# Shaping a nanobody against a Tessaracoccus protein

The target was a heavy metal-binding domain-containing protein from Tessaracoccus, possibly just one domain of it.

Target sequence: MTVPHPGPPAGPGPLPRPRPRPISPQPQRDIEPRRPSFVSYPVTVATTEFIPGREVVAVIGMVMGVATRPGDLAHNPEMAFIATAARQDAVGAMVLQAREAGADAVVGVRFDSGKLSEAVTELMAYGTAVRLRPL

The binder was a nanobody of 119 residues, numbered here sequentially rather than by an antibody scheme.

Starting design: QVQLVESGGGLVQAGGSLRLSCAASGITSSINNMGWYRQAPGKERELVAGIFVFSGNTYYADSVKGRFTISRDNAKNTVYLQMNSLKPEDTAVYYCAAFVFTRGAKFYWGQGTQVTVSS

The predicted pose of the binder on its target:
Amino acid sequence: MTVPHPGPPAGPGPLPRPRPRPISPQPQRDIEPRRPSFVSYPVTVATTEFIPGREVVAVIGMVMGVATRPGDLAHNPEMAFIATAARQDAVGAMVLQAREAGADAVVGVRFDSGKLSEAVTELMAYGTAVRLRPL
Amino acid sequence: QVQLVESGGGLVQAGGSLRLSCAASGITSSINNMGWYRQAPGKERELVAGIFVFSGNTYYADSVKGRFTISRDNAKNTVYLQMNSLKPEDTAVYYCAAFVFTRGAKFYWGQGTQVTVSS
Repeated sequence: MTVPHPGPPAGPGPLPRPRPRPISPQPQRDIEPRRPSFVSYPVTVATTEFIPGREVVAVIGMVMGVATRPGDLAHNPEMAFIATAARQDAVGAMVLQAREAGADAVVGVRFDSGKLSEAVTELMAYGTAVRLRPL
Repeated sequence: QVQLVESGGGLVQAGGSLRLSCAASGITSSINNMGWYRQAPGKERELVAGIFVFSGNTYYADSVKGRFTISRDNAKNTVYLQMNSLKPEDTAVYYCAAFVFTRGAKFYWGQGTQVTVSS
């Protein structure tokens, strides 16, 4: 007679500790490229169409924000940082538009980009400004 | 509308320094990013440095990184370009630019200021 084995309870496993940093600092000119950091916005921003624990009660409309970045990043050691920072600022501009419209959040956030010139790329963030209530 | 007024250009010897200023006025609350561009005779206008207004992050053309510093006065809508270790290759007309998104996307340009770096 086999009895189904109840799954073990989820237990706290030890989290890996960060390893110590390498032993020596690099020369001043030989710095690591900057990495983008998490940006907190004054209005909730999500790529999903819903926000857990909240209910969408109105769609205000589409909102968008635009920023520019250099068009020629292929040989820039900070290419990833610049490209990401530009998108974060496009989101910032979109959020300010949404906030002015009275939104509680922007959902379904997406990006689009286009060449303005050889030297300048336009980056657009867009999404749906919504009003929410708690569930 | 946004108006941009540049100052600080001039003649300087190689290895010298100059500081450019660009004051923005008008409907400045809609400026998304500002930057400096330059155009040498017979060349396309190229990016020198930029600053994102929302985050304050800065970026540079590789040719000026480590020598030029862009900064912004948060209270005055003024951007600066500190140019150190100038080279003759830096000779150009320097333009301030502001990118504005209100009803649509628009660049505003300053009048340009000449920077001449002599050998």

The site on the target combined a strand running from Met64 to Pro70, a helical face from Phe81 to Gln97, and neighbouring strand and loop residues, including Val120. The nanobody's CDR1 and CDR3 loops met the strand, while CDR2 lay mainly along the helix. Every structure here was predicted, and every verdict on binding was computed from those structures rather than measured.

## 1. Position 53

The first mutant had arginine in place of Val53, a CDR2 residue that only grazed the target's Asp89. The modelled interaction was about as strong as before, and the starting design stayed.

Arg53 bonded to Asp89 through its backbone, with no salt bridge. The binder's Ser55 lost its hydrogen bonds to that aspartate, so gain and loss may have cancelled.

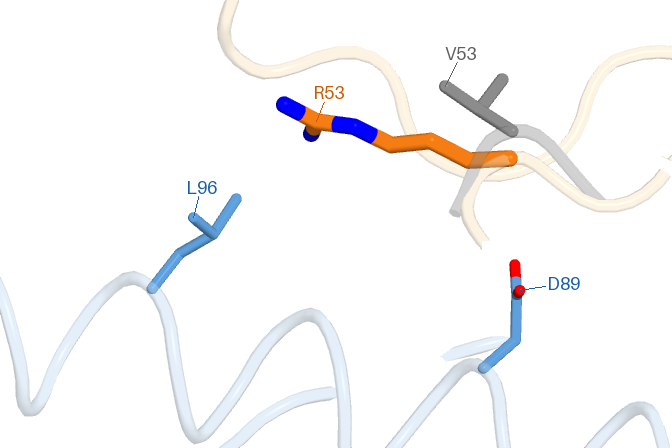
Arginine in place of Val53 near Asp89 and Leu96, with the old side chain gray, the new one orange and target residues blue. Here and below, any dashes link polar atoms that lie close in one sampled model; the text follows the consensus of the predictions, so the two can differ.

## 2. Position 54

Lysine went in place of Phe54, which packed against the target's Tyr41, Gly92 and Leu96 and made a backbone hydrogen bond to Asp89. This mutant was predicted to bind far worse and was dropped.

No reliable binding arrangement emerged. A flexible, charged chain was probably a poor substitute for a ring on this largely nonpolar patch.

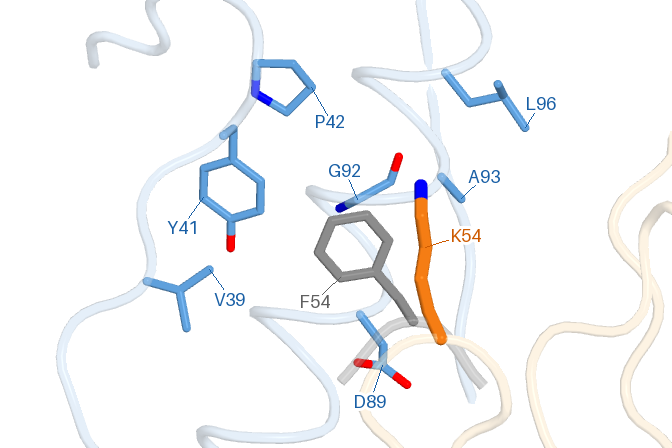
Lysine in place of Phe54, with the target's Tyr41, Asp89, Gly92 and Leu96.

## 3. Positions 52, 57 and 101

This mutant carried tyrosine in place of Phe52, aspartate in place of Asn57 and glutamine in place of Phe101. On the target, Phe52 had touched Ala85, Ala86 and Asp89; Asn57, Phe81 and Ala85; and Phe101, Met64 and Val66. The combination was predicted to be harmless but no help, and was not kept.

Tyr52 added a hydrogen bond to the target's backbone at Thr68, and Gln101 added bonds at Met64 and Val66. However, Asp57 touched only Phe81, and the binder's Ser55 lost its bonds to Asp89. The individual effects could not be separated.

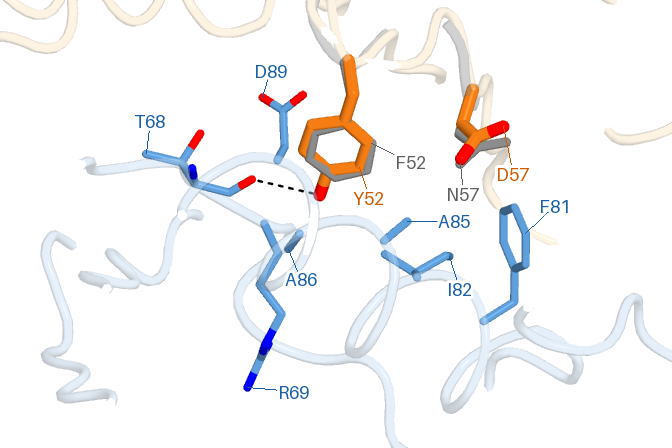
Tyrosine in place of Phe52 and aspartate in place of Asn57, with the target's Thr68, Phe81, Ala85 and Asp89.

## 4. Positions 53, 57 and 101

Arginine in place of Val53, beside the target's Asp89, was combined with aspartate in place of Asn57, on the helix, and glutamine in place of Phe101, on the strand. The modelled interaction got stronger, making this the best design so far.

Arg53 made its backbone bond to Asp89, and Asp57 rested on Phe81. Gln101 bonded to the backbone of Met64 and Val66 while packing on Gly65 and Val66. An amide suits exposed strand backbone because it can both donate and accept hydrogen bonds, but the credit belonged to the three mutations together.

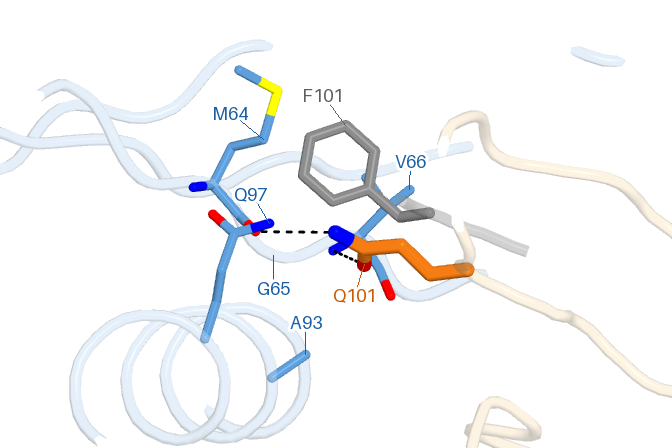
Glutamine in place of Phe101, with the target's Met64, Gly65 and Val66.

## 5. Position 101

Next came methionine in place of Gln101, the CDR3 residue bonded to the target's strand. The mutant was inferior by the score, so glutamine stayed.

Met101 merely packed on Val66. Since the side chains are of similar length, the missing hydrogen bonds were the likely cause.

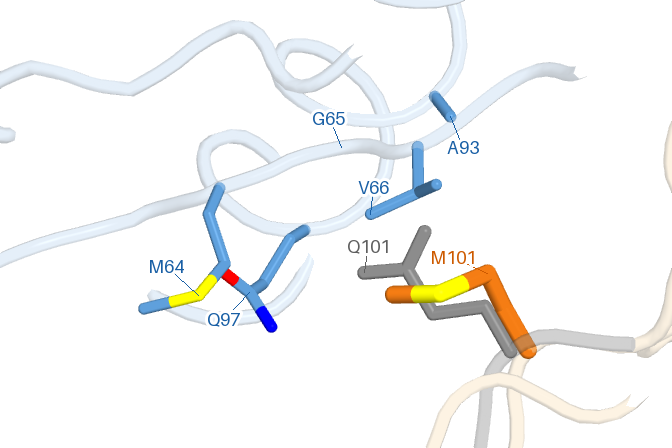
Methionine in place of Gln101, with the target's Met64, Gly65 and Val66.

## 6. Position 52

Tyrosine in place of Phe52 was now tried alone, where the ring lay against the target's Ala85, Ala86 and Asp89. This mutation was predicted to be helpful and joined the best design so far.

Tyr52 preserved that packing and added a hydrogen bond to the backbone of Thr68. Its hydroxyl apparently let one side chain engage both helix and strand with little extra bulk.

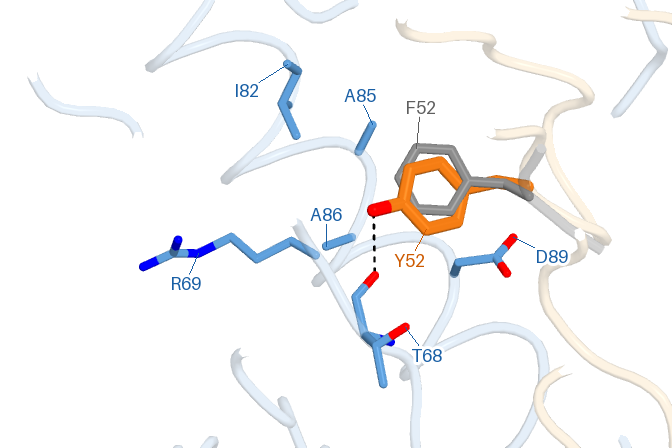
Tyrosine in place of Phe52, with the target's Thr68, Ala85, Ala86 and Asp89.

## 7. Position 52

Aspartate was put in place of Tyr52, which linked the target's helix to Thr68. Predicted binding became far worse, and tyrosine remained.

The modelling found no dependable fit. Aspartate probably failed to fill the ring's space, and it would have brought negative charge near the target's Asp89.

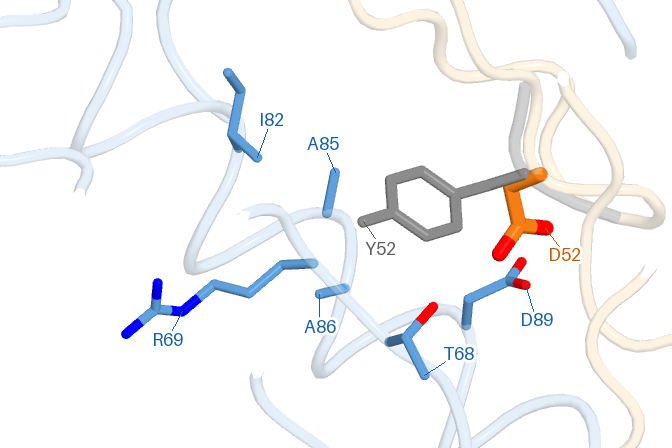
Aspartate in place of Tyr52, laid onto the earlier design's pose, with the target's Thr68, Ala85 and Asp89.

## 8. Position 99

This mutant had tryptophan in place of Phe99, a CDR3 residue lying across the target's Val66, Ala67 and Thr68. The modelled interaction got weaker, and the mutation was discarded.

Trp99 kept those contacts, reached Leu116 and bonded to the backbone of Val66. Such gains did not explain the result, though the larger ring may have crowded the interface.

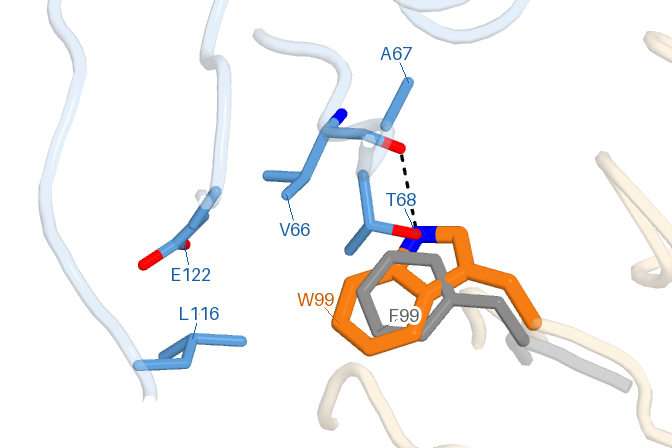
Tryptophan in place of Phe99, with the target's Val66, Ala67, Thr68 and Leu116.

## 9. Position 59

Valine went in place of Tyr59, whose CDR2 ring packed on the target's Pro70 and Ile82. The mutant was far inferior by the score and was set aside.

It could not be placed on the target with confidence. Although nonpolar, valine was probably too short to span those two residues.

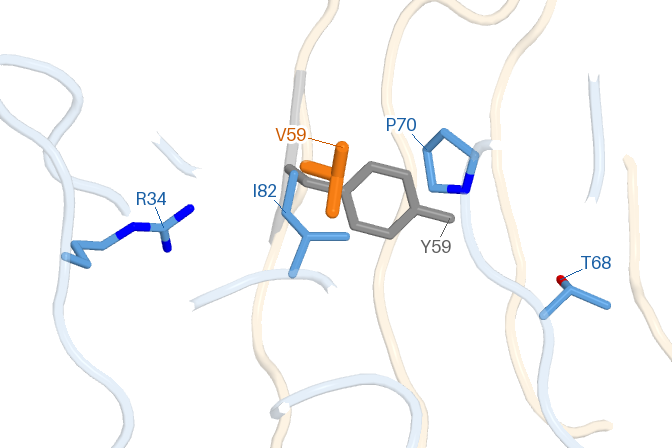
Valine in place of Tyr59, laid onto the earlier design's pose, with the target's Pro70 and Ile82.

## 10. Position 52

Tryptophan was tried in place of Tyr52, which packed on the target's helix and bonded to Thr68. The mutation was predicted to be very harmful, so tyrosine stayed.

Trp52 retained those interactions and also touched Ile82, leaving the decline unexplained by contacts. The space between helix and strand may suit a single ring better than a double one.

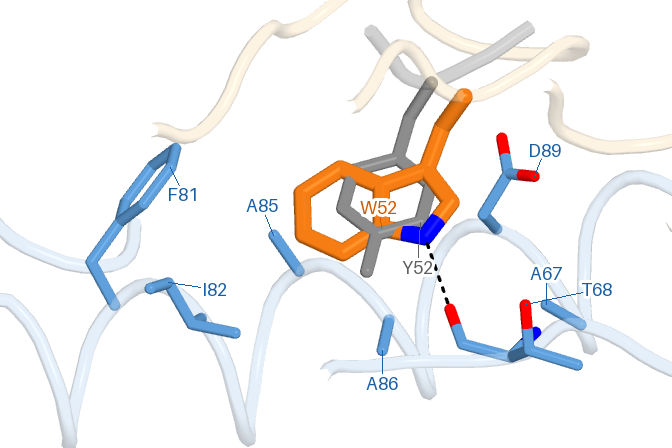
Tryptophan in place of Tyr52, with the target's Thr68, Ile82, Ala85 and Asp89.

## 11. Positions 32, 33 and 53

This mutant combined isoleucine in place of Asn32, proline in place of Asn33 and valine in place of Arg53. The CDR1 asparagines had bonded to the target's Val66 and Thr68 respectively, and Arg53 to Asp89. The modelled interaction got much weaker, and none of the mutations was kept.

The nanobody shifted. Ile32 made no lasting contact, Pro33 only brushed Asp89, and Gln101 lost its bond to Met64, while Val53 kept the backbone bond to Asp89. Losing hydrogen bonds along the strand was a plausible cause, although no single mutation could be blamed.

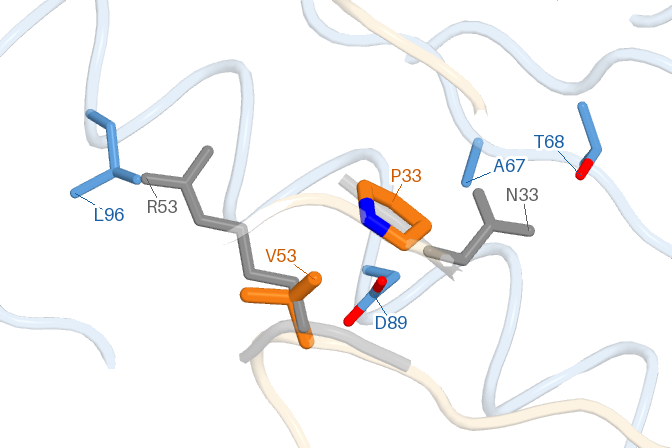
Proline in place of Asn33 and valine in place of Arg53, with the target's Ala67, Thr68 and Asp89.

## 12. Position 107

Glutamine went in place of Phe107, a CDR3 residue resting on the target's Thr68 and Val120. The mutant was predicted to bind better and became the best design so far.

Gln107 made only glancing contact with either residue. Elsewhere, the binder's Tyr60 gained a backbone bond to Asn76, and its Asp62 packed on Pro77. Removing the ring may have let the framework settle against this target loop.

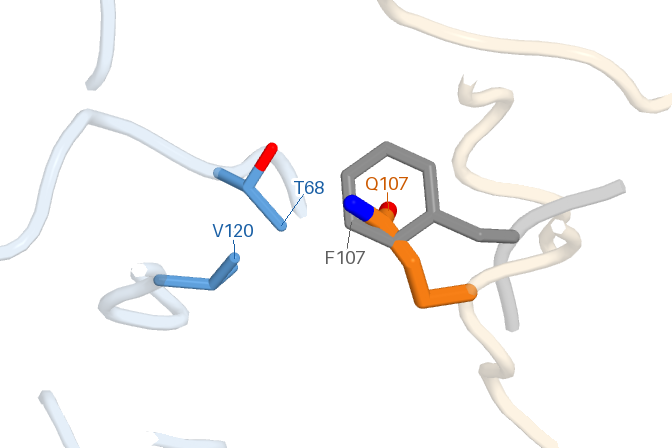
Glutamine in place of Phe107, with the target's Thr68 and Val120.

## 13. Position 99

Leucine was put in place of Phe99, which by then touched the target's Val66, Ala67, Thr68 and Glu122. This mutant was superior by the score and was carried forward.

Leu99 covered the same strand residues without reaching Glu122. Leucine outranked phenylalanine, which had outranked tryptophan, suggesting that a compact nonpolar side chain fitted this surface best.

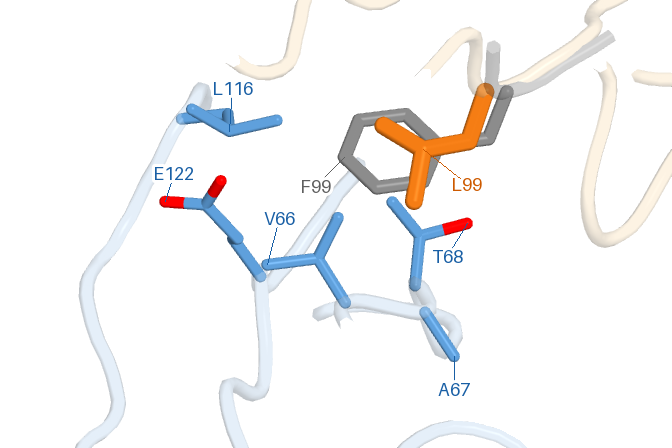
Leucine in place of Phe99, with the target's Val66, Ala67, Thr68 and Glu122.

## 14. Positions 54, 57 and 59

Here CDR2 received tryptophan in place of Phe54, asparagine in place of Asp57 and arginine in place of Tyr59. The old residues had touched, respectively, the target's helix from Asp89 to Leu96, Phe81, and Pro70 with Ile82. Predicted binding was far worse, and the best design so far was unchanged.

Trp54 reached Tyr41 and Pro42, Asn57 added Ala85, and Arg59 kept tyrosine's partners. But the nanobody moved: its Asn33 lost the bond to Thr68's backbone, and its Tyr37 left Ala119 and Val120. That displacement may have outweighed the gains, but could not be traced to one mutation.

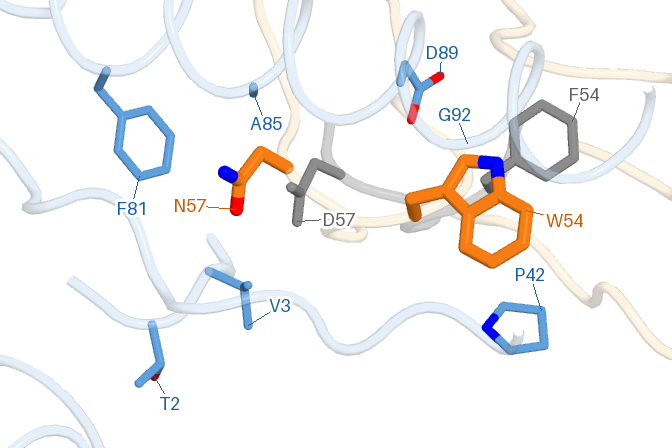
Tryptophan in place of Phe54 and asparagine in place of Asp57, with the target's Pro42, Phe81, Ala85 and Asp89.

## 15. Position 105

Tryptophan went in place of Ala105, a CDR3 residue touching the target's Val66. The modelled interaction was essentially unchanged, so alanine stayed.

Trp105 reached Glu122 and Met124 as well as Val66. There was apparently room for bulk here, but little reward.

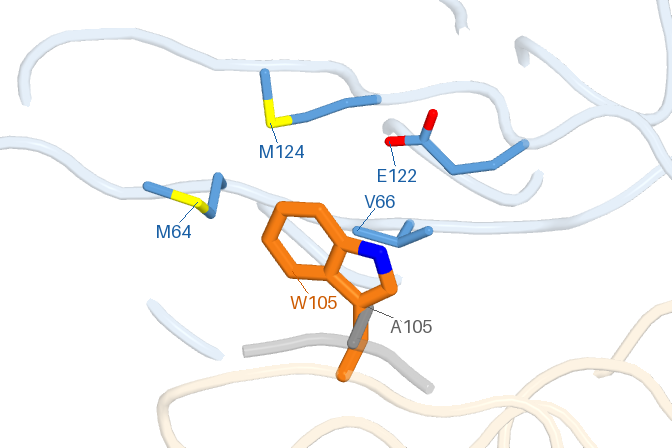
Tryptophan in place of Ala105, with the target's Val66, Glu122 and Met124.

## What the predictions favor

The best design overall was mutant 13, carrying Tyr52, Arg53, Asp57, Leu99, Gln101 and Gln107. It was predicted to bind far better than the start, with a confidently modelled interface.

Final design: QVQLVESGGGLVQAGGSLRLSCAASGITSSINNMGWYRQAPGKERELVAGIYRFSGDTYYADSVKGRFTISRDNAKNTVYLQMNSLKPEDTAVYYCAALVQTRGAKQYWGQGTQVTVSS

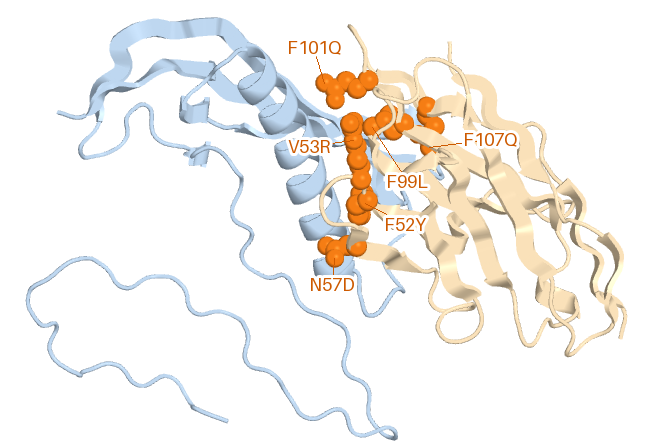
The final complex, with the target pale blue, the binder pale orange and side chains differing from the start as orange spheres.

Along the target's strand, the predictions favored hydrogen bonds to the backbone, supplied by the binder's Asn32, Asn33 and Gln101, beside compact nonpolar packing from Leu99. Along the helix, they favored aromatic rings: Tyr52 reaching across to the target's Thr68, Phe54 on Gly92 and Leu96, and Tyr59 spanning Pro70 and Ile82. The binder's Arg53 and Asp57 were supported only as part of a combination, while glutamine was preferred to phenylalanine at 107.

The predictions argued against aspartate at binder position 52, lysine at 54, valine at 59, methionine at 101 and tryptophan at 52 or 99. On this target, they favored side chains matched in size and hydrogen bonding over those that simply touched more residues.